Minibinder variants against a DUF7832 domain-containing protein

The target is a DUF7832 domain-containing protein from Mycobacteriaceae.

Target sequence: MPIDDAGWHYDTCSEHGLHRDHAATHIGMFFAWLAHHGLANQDNVDIAALLDRSLTPGSFLLQRYCGEIHGFMITTRGWAFSKASYRAYLEMYRHIPIIAQYPVTYAAPDTWDTYDAVAPTIQQTYAVFCAQTE

Starting binder sequence: MTPEQKKVFPLLLFIVKRRLGDQLSPDELFEIFMEDPEKMKGFLANEEAFIAFIREFIRRRDQ

The two are predicted to dock like this:
Amino acid sequence: MPIDDAGWHYDTCSEHGLHRDHAATHIGMFFAWLAHHGLANQDNVDIAALLDRSLTPGSFLLQRYCGEIHGFMITTRGWAFSKASYRAYLEMYRHIPIIAQYPVTYAAPDTWDTYDAVAPTIQQTYAVFCAQTE
Amino acid sequence: MTPEQKKVFPLLLFIVKRRLGDQLSPDELFEIFMEDPEKMKGFLANEEAFIAFIREFIRRRDQ
């Protein structure tokens, strides 16, 4: 089972008049954070485009990994973090001001400005996870 | 994975998704790929042979 899958969100995007690529935005933001923090498995995934920002986080995941986060893509610690925290991330994601201004969370743009607004939330959930596992 | 293998694997993954949908997960394809990456690279030149190979894997898995 992947951590999340853009395909699970396609119907919701369609119901709100959004292109299905919007289904990957929140997923890509999470993976981009993992990549910047040593939790993507760089033995198996080339993350250069996330580090140099040449692809946006949603587009990276769609173009390279079919809009899905699977186990081979992340480290053992990254997997443990994701399983513990991903649902909390989704709940907090919808309340981030840059996201919350849209009628539905899927409407938020797949941009690095969105990532910069989202990343502190993910960082906070990681800090909680680390405190609990020490 | 070598840098070349990191470029090859996503291409095979897109073929699997386009031709077979969710019948093979990305983690399953990763396991297959890492058993013989050079053989899998060769499948880029022959998509029909690749899909036949993956269908045989699926058939054996589902027995």

All structures are computed, and whether a swap helps, harms or preserves binding is a prediction rather than a measurement.

1. P26N is predicted to weaken binding. In the starting design, P26 lies in the binder's second helix and rests against H70 in a target loop. With asparagine there, the complex cannot be modelled reliably. Trading a compact, nonpolar ring for a polar amide may spoil the local fit. The starting design remains the current lead.

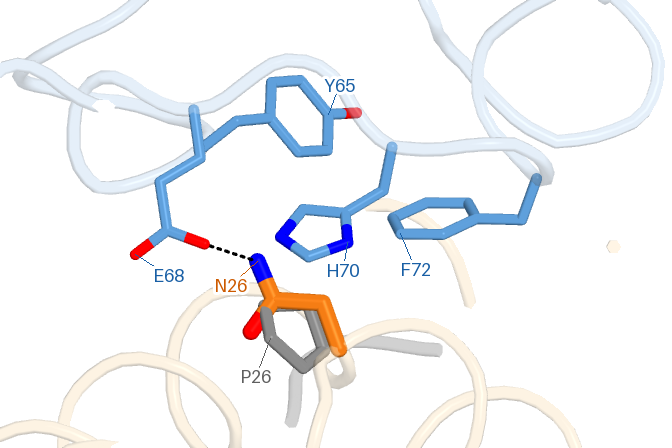
P26N near target Y65, E68, H70 and F72, with the old side chain in gray, the new one in orange and target residues in blue. In every panel, a dashed line is a polar contact in that particular model; the description keeps to bonds found in a majority of the models.

2. K6R/P10A/F14L, all in the binder's first helix, is predicted to be damaging. In the current lead, K6 hydrogen-bonds to the backbone of target Q42 and lies along the loop from D43 to D46, P10 sits against target Y65, and F14 grazes target C66. The variant has no dependable binding arrangement, and the loss cannot be assigned to any one swap.

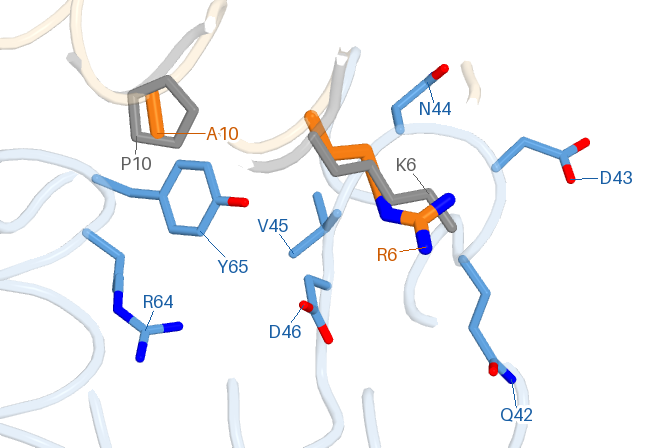
K6R and P10A beside target Q42 to D46, R64 and Y65.

3. P10Y is predicted to weaken binding sharply. Proline offers a small nonpolar surface to the ring of target Y65, a contact that cannot be followed in the variant because its placement is uncertain. Tyrosine may be too bulky for the space, or the first helix may depend on proline's backbone constraint.

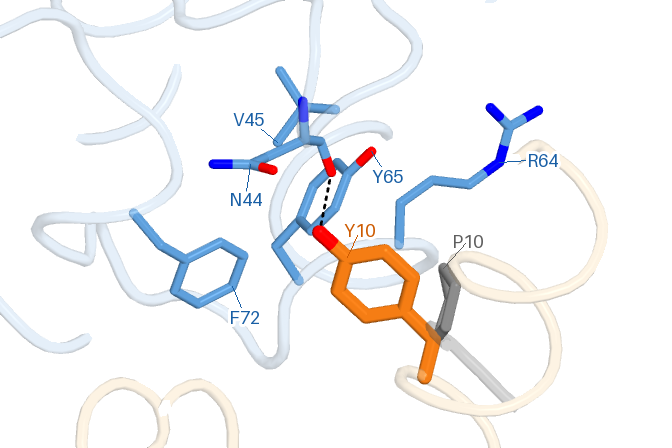
P10Y with target N44, V45, R64, Y65 and F72.

4. L13P is predicted to be severely damaging. L13 extends from the first helix to target Y65 and C66, and its replacement leaves no credible model of the complex. Proline has less nonpolar reach and lacks the amide hydrogen that a helix normally uses, so it probably harms both packing and helix shape.

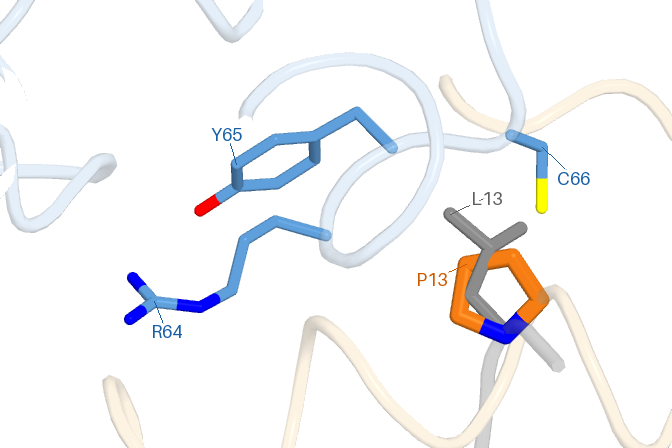
L13P, overlaid on the earlier design's pose, with target R64, Y65 and C66.

5. M1H is predicted to weaken binding. At the binder's N-terminus, M1 makes a backbone-to-backbone hydrogen bond with target D43 and leans on N44. The variant cannot be positioned with confidence. Histidine could in principle make the same backbone bond, which suggests that methionine's flexible, nonpolar side chain contributes in its own right.

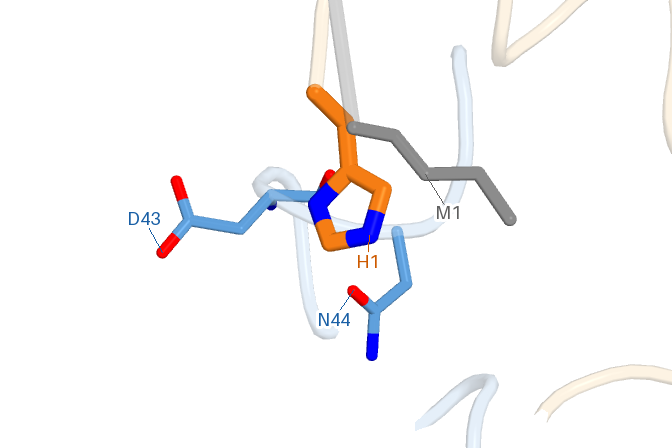
M1H next to target D43 and N44.

6. For F9W/P10D/P26K, the prediction is much weaker binding. The original residues contact target F72, Y65 and H70, respectively, and no reliable complex emerges without them. The swaps enlarge an aromatic ring and put charges where two prolines met target rings. Any of these could be responsible.

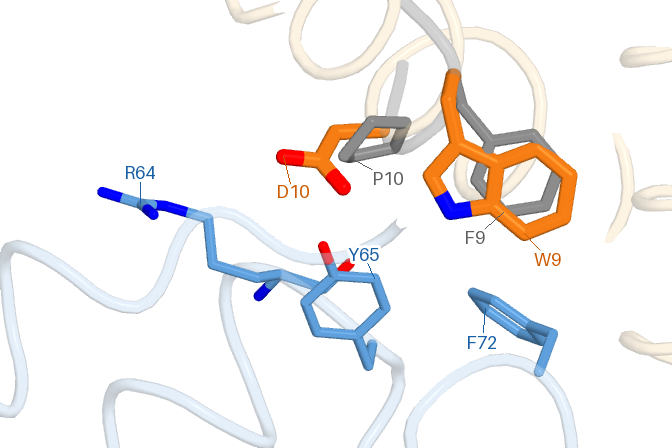
P10D and F9W, superimposed on the earlier design's pose, with target R64, Y65 and F72.

7. D22K is predicted to be tolerated, with no clear gain. D22, in a binder loop, lies near the similarly charged target E68, whereas lysine forms a salt bridge with target D5. The charge pairing looks more favorable, but such pairs may be worth little on a loop that can move and interact with water. The swap is not kept.

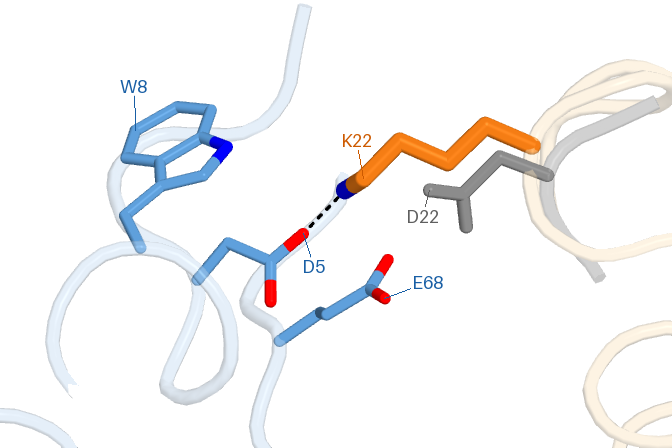
D22K with target D5, W8 and E68.

8. F9V/L13Y/D27S is predicted to be highly damaging. In the current lead, F9 meets target F72 and L13 meets Y65 and C66, while D27, in the second helix, touches target H70 and hydrogen-bonds to the backbone of G71 and F72. The variant's binding mode is unresolved. Valine and serine may fall short of their partners and tyrosine may crowd its site, but these effects cannot be separated.

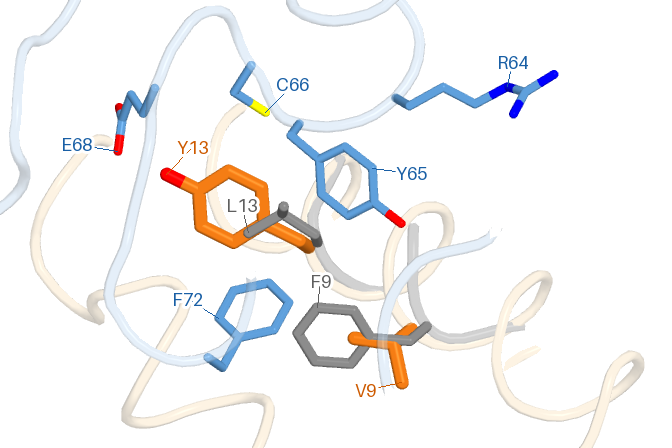
L13Y and F9V, placed on the earlier design's pose, with target R64, Y65, C66, E68 and F72.

9. F9A/F14M/D27K is also predicted to weaken binding greatly. No trustworthy complex results. Alanine removes the ring that meets target F72, and lysine cannot accept backbone hydrogen bonds as the D27 carboxylate can. Both are plausible causes, although the change at F14, which only brushes target C66, may contribute too.

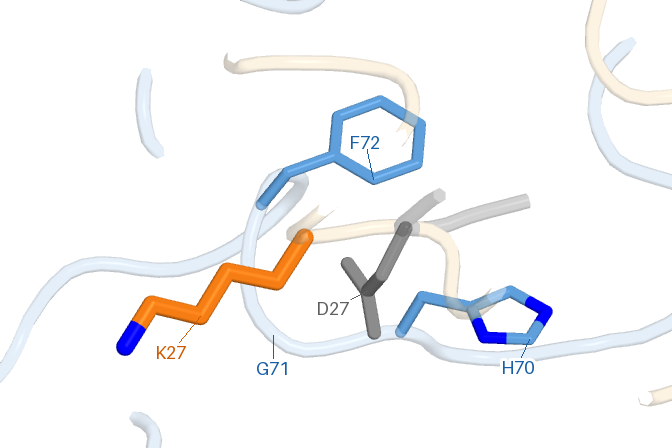
D27K beside target H70, G71 and F72.

10. A large loss of binding is predicted for F9W/L13V/F30M. In the current lead, F9 from the first helix and F30 from the second both contact target F72, with F30 also reaching N44 and L13 covering Y65 and C66. The replacements are all hydrophobic, yet the variant finds no well-defined position on the target. This patch therefore seems to need particular shapes as well as nonpolar character.

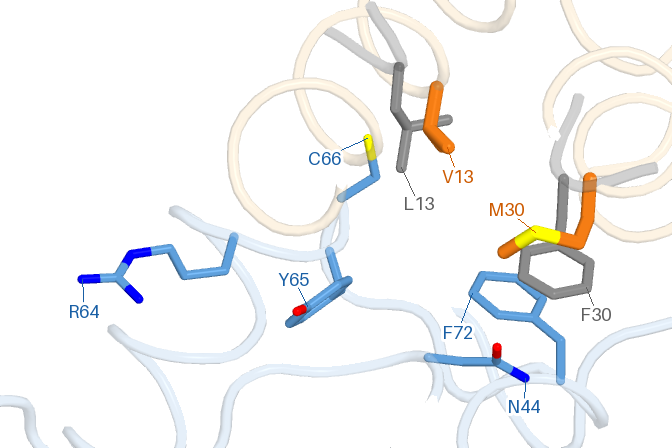
L13V and F30M with target N44, R64, Y65, C66 and F72.

11. F9N/F14L/P26Y is predicted to be very damaging. It puts a polar amide in place of the ring against target F72, shrinks a marginal contact with C66 and adds bulk beside H70. The new contacts cannot be established. Every variant so far that replaces F9 fares badly, but each carries other swaps, so the evidence for that position is indirect.

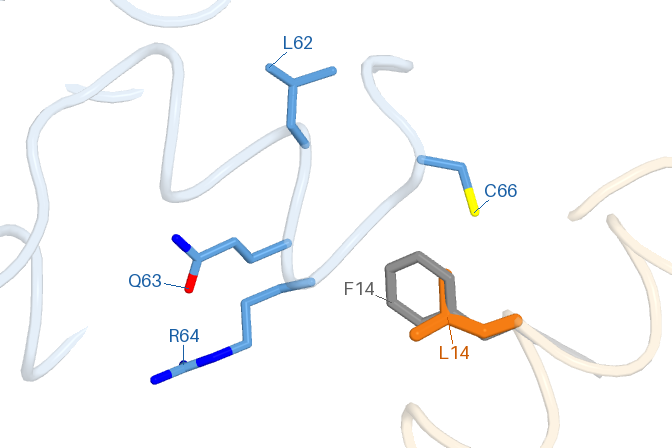
F14L, overlaid on the earlier design's pose, with target L62, Q63, R64 and C66.

12. K6R/P26G/I54M is predicted to strengthen binding. R6 hydrogen-bonds to the backbone of target D43 instead of Q42 and still lies against N44 and V45. G26 only skims target H70 and F72, while the binder's D27 gains contact with G71. Position 54, in the fourth helix, has no persistent target contact before or after. Removing the proline ring may let D27 settle against the target loop, although no swap is tested alone. This variant becomes the current lead, with all three swaps carried forward.

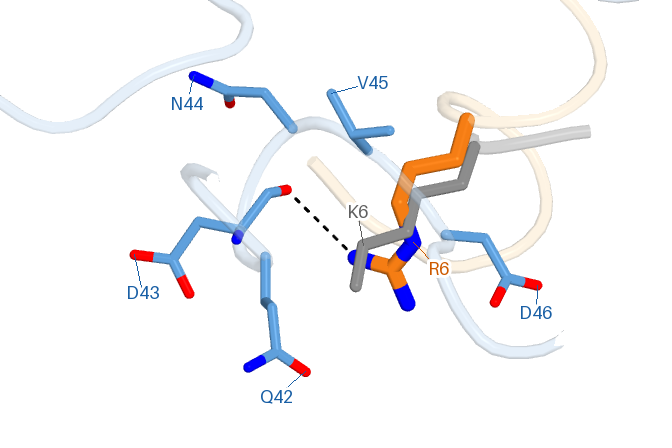
K6R along target Q42, D43, N44, V45 and D46.

13. F14K is predicted to be advantageous. In the current lead, F14 now lies against target Q63, R64 and C66, and lysine exchanges this packing for a hydrogen bond to the backbone of Q63. Its long side chain ends in an amino group well suited to a backbone carbonyl, which may serve this polar part of the surface better than an aromatic ring does. The gain belongs to this single swap, and the variant becomes the current lead.

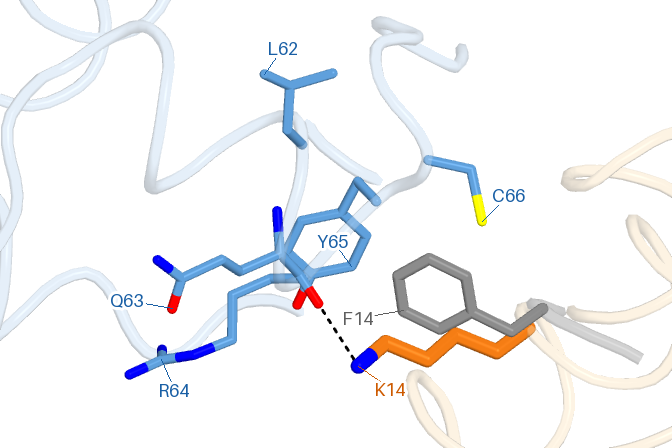
F14K with target L62, Q63, R64, Y65 and C66.

14. R18K is predicted to leave binding about the same. Neither residue at this first-helix position makes lasting contact with the target, and the positive charge is preserved, so the interface has little reason to respond. The current lead keeps R18.

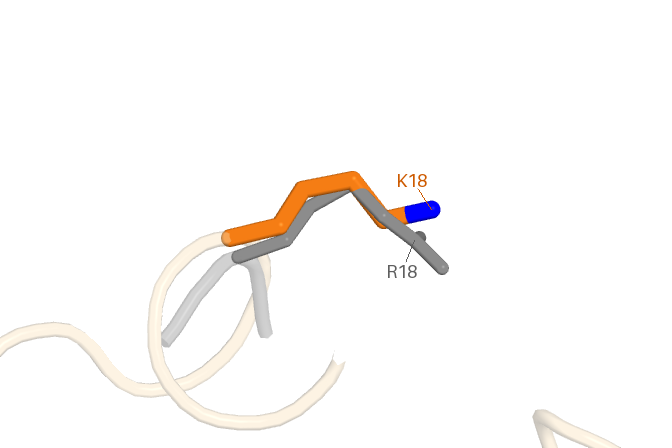
R18K, with no target residue close enough to be drawn.

15. P10A/K14R/D27N is predicted to weaken binding substantially. P10 contacts target R64 and Y65 in the current lead, but alanine barely reaches R64. R14 rests on target C66 and loses the hydrogen bond to Q63. N27 retains the bonds to the backbone of target G71 and F72 but loses contact with H70, and the binder's R6 no longer bonds to target D43. Several small losses probably add up, and a neutral amide may make weaker hydrogen bonds than a carboxylate. No single cause is isolated.

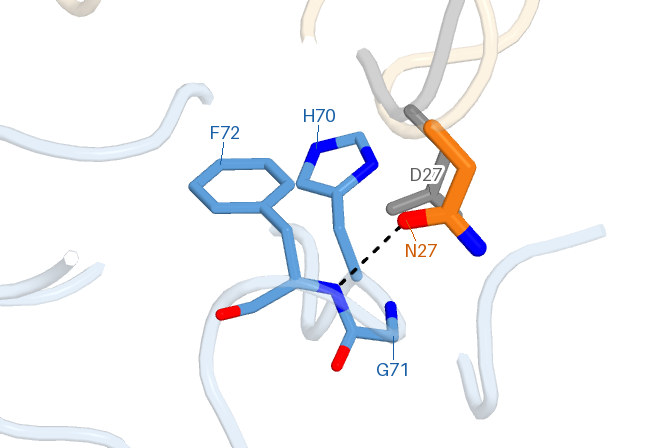
D27N beside target H70, G71 and F72.

16. K7R/F9Y/F30S is predicted to be strongly damaging. K7, in the first helix, only just reaches target D46, whereas F9 and F30 both engage target F72. The variant yields no convincing complex. Adding a hydroxyl to one ring and replacing the other with a small polar group seems a likelier cause than the conservative swap at position 7.

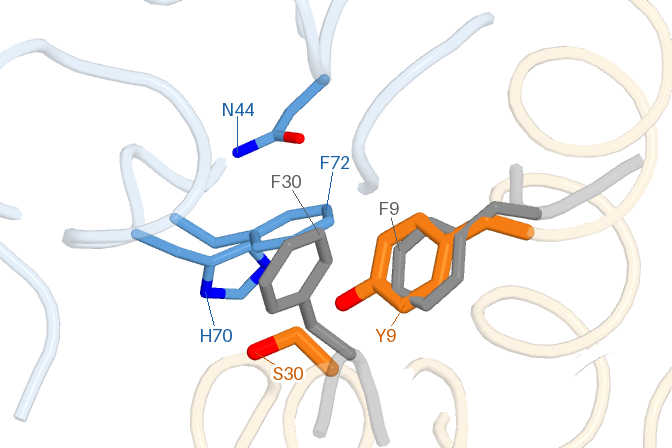
F30S and F9Y with target N44, H70 and F72.

17. P3S is predicted to be tolerated. Position 3, near the start of the first helix, has no regular contact with the target as either proline or serine. The binder's D22 is no longer close to target E68, but, as in variant 7, relieving this like-charge pairing brings no evident benefit. The current lead is unchanged.

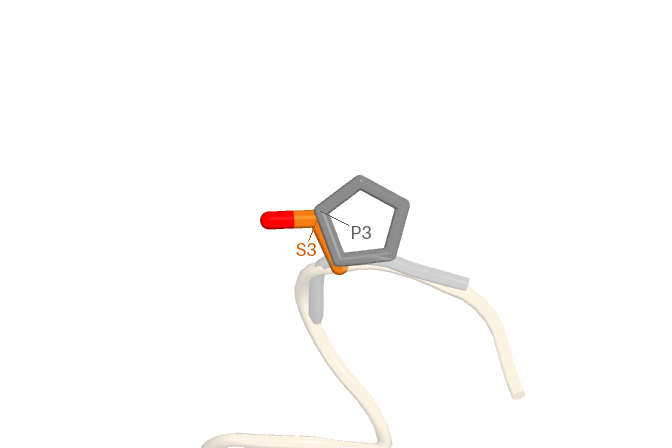
P3S, with no target residue near enough to be shown.

18. R6K/L11E/V16A is predicted to strengthen binding. The restored lysine bonds to the backbone of target Q42 instead of D43 and keeps the packing along N44, V45 and D46. Positions 11 and 16, both in the first helix, have no stable target contact before or after. Elsewhere, the binder's D22 leaves the vicinity of target E68 and D27 loses contact with H70. These changes do not clearly explain the gain, which may come partly from effects within the binder. All three swaps pass into the new current lead.

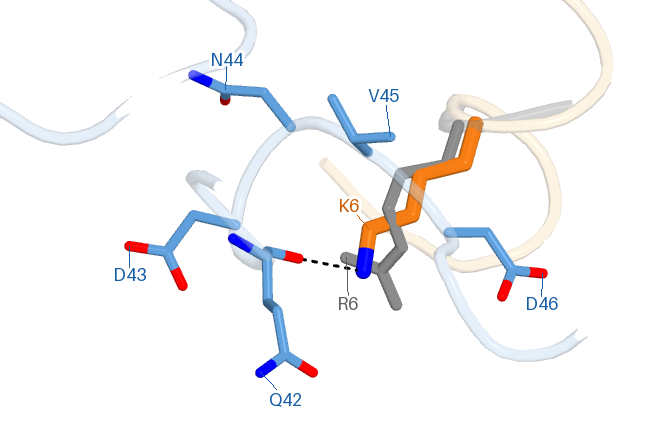
R6K along target Q42, D43, N44, V45 and D46.

19. F30T is predicted to weaken binding markedly. Phenylalanine spans target N44 and F72, while threonine keeps only the F72 contact. The binder's L13 now also touches F72, but this does not compensate. A short, partly polar side chain apparently cannot fill the space between the two target residues, and here the loss is traceable to position 30 alone. The swap is not kept.

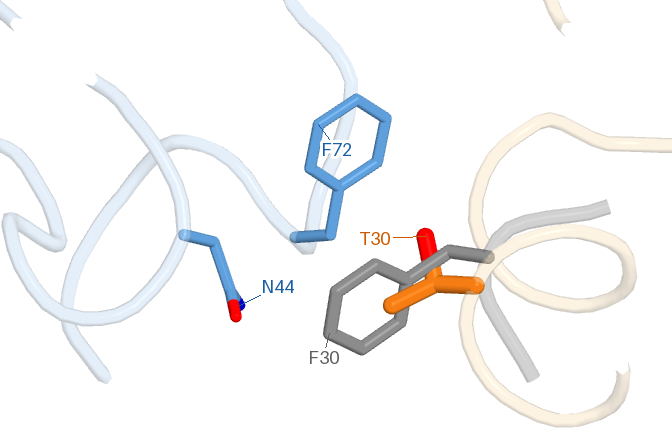
F30T with target N44 and F72.

The best design overall is variant 18, which differs from the start by L11E/F14K/V16A/P26G/I54M. It is predicted to bind far better than the starting design, and its interface is modelled with confidence.

Final binder sequence: MTPEQKKVFPELLKIAKRRLGDQLSGDELFEIFMEDPEKMKGFLANEEAFIAFMREFIRRRDQ

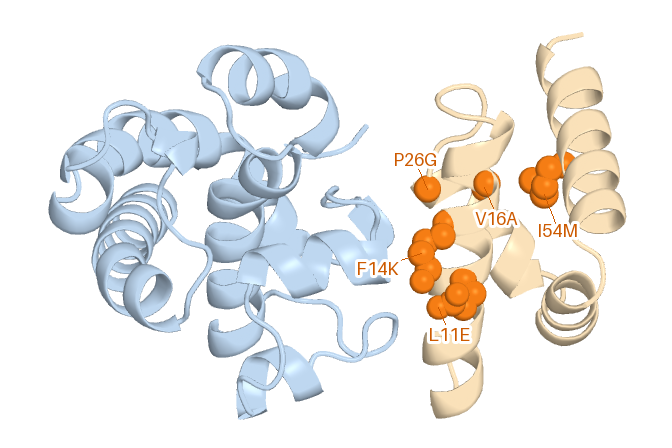
The final complex, with the target in pale blue, the binder in pale orange and side chains that differ from the start as orange spheres.

Against this target, the predictions favor a closely fitted nonpolar center. Binder F9 and F30 meet target F72, with F30 large enough to reach N44 as well. A compact P10 lies against target R64 and Y65, and L13 covers Y65 and C66. Single swaps support keeping P10, L13 and F30, while the case for F9 rests on combined swaps.

Around this center, the predictions favor hydrogen bonds to the target's backbone: from binder M1 to D43, K6 to Q42, K14 to Q63, and D27 to G71 and F72. Methionine is preferred to histidine at position 1, and lysine to phenylalanine at position 14. Lysine and arginine each appear in an improved design at position 6, and aspartate is the best-supported choice at position 27. Binder K17 forms salt bridges with target D5 and E68 and touches C66, although it is never varied. Glycine at position 26 is part of a favorable combination, whereas asparagine there is unfavorable on its own.

The predictions argue against a bulky ring at position 10, proline at position 13, a small polar residue at position 30, and reshaping several central side chains at once. They show little to gain from reversing the charge at position 22 or from the swaps tested at positions 3 and 18, away from the interface.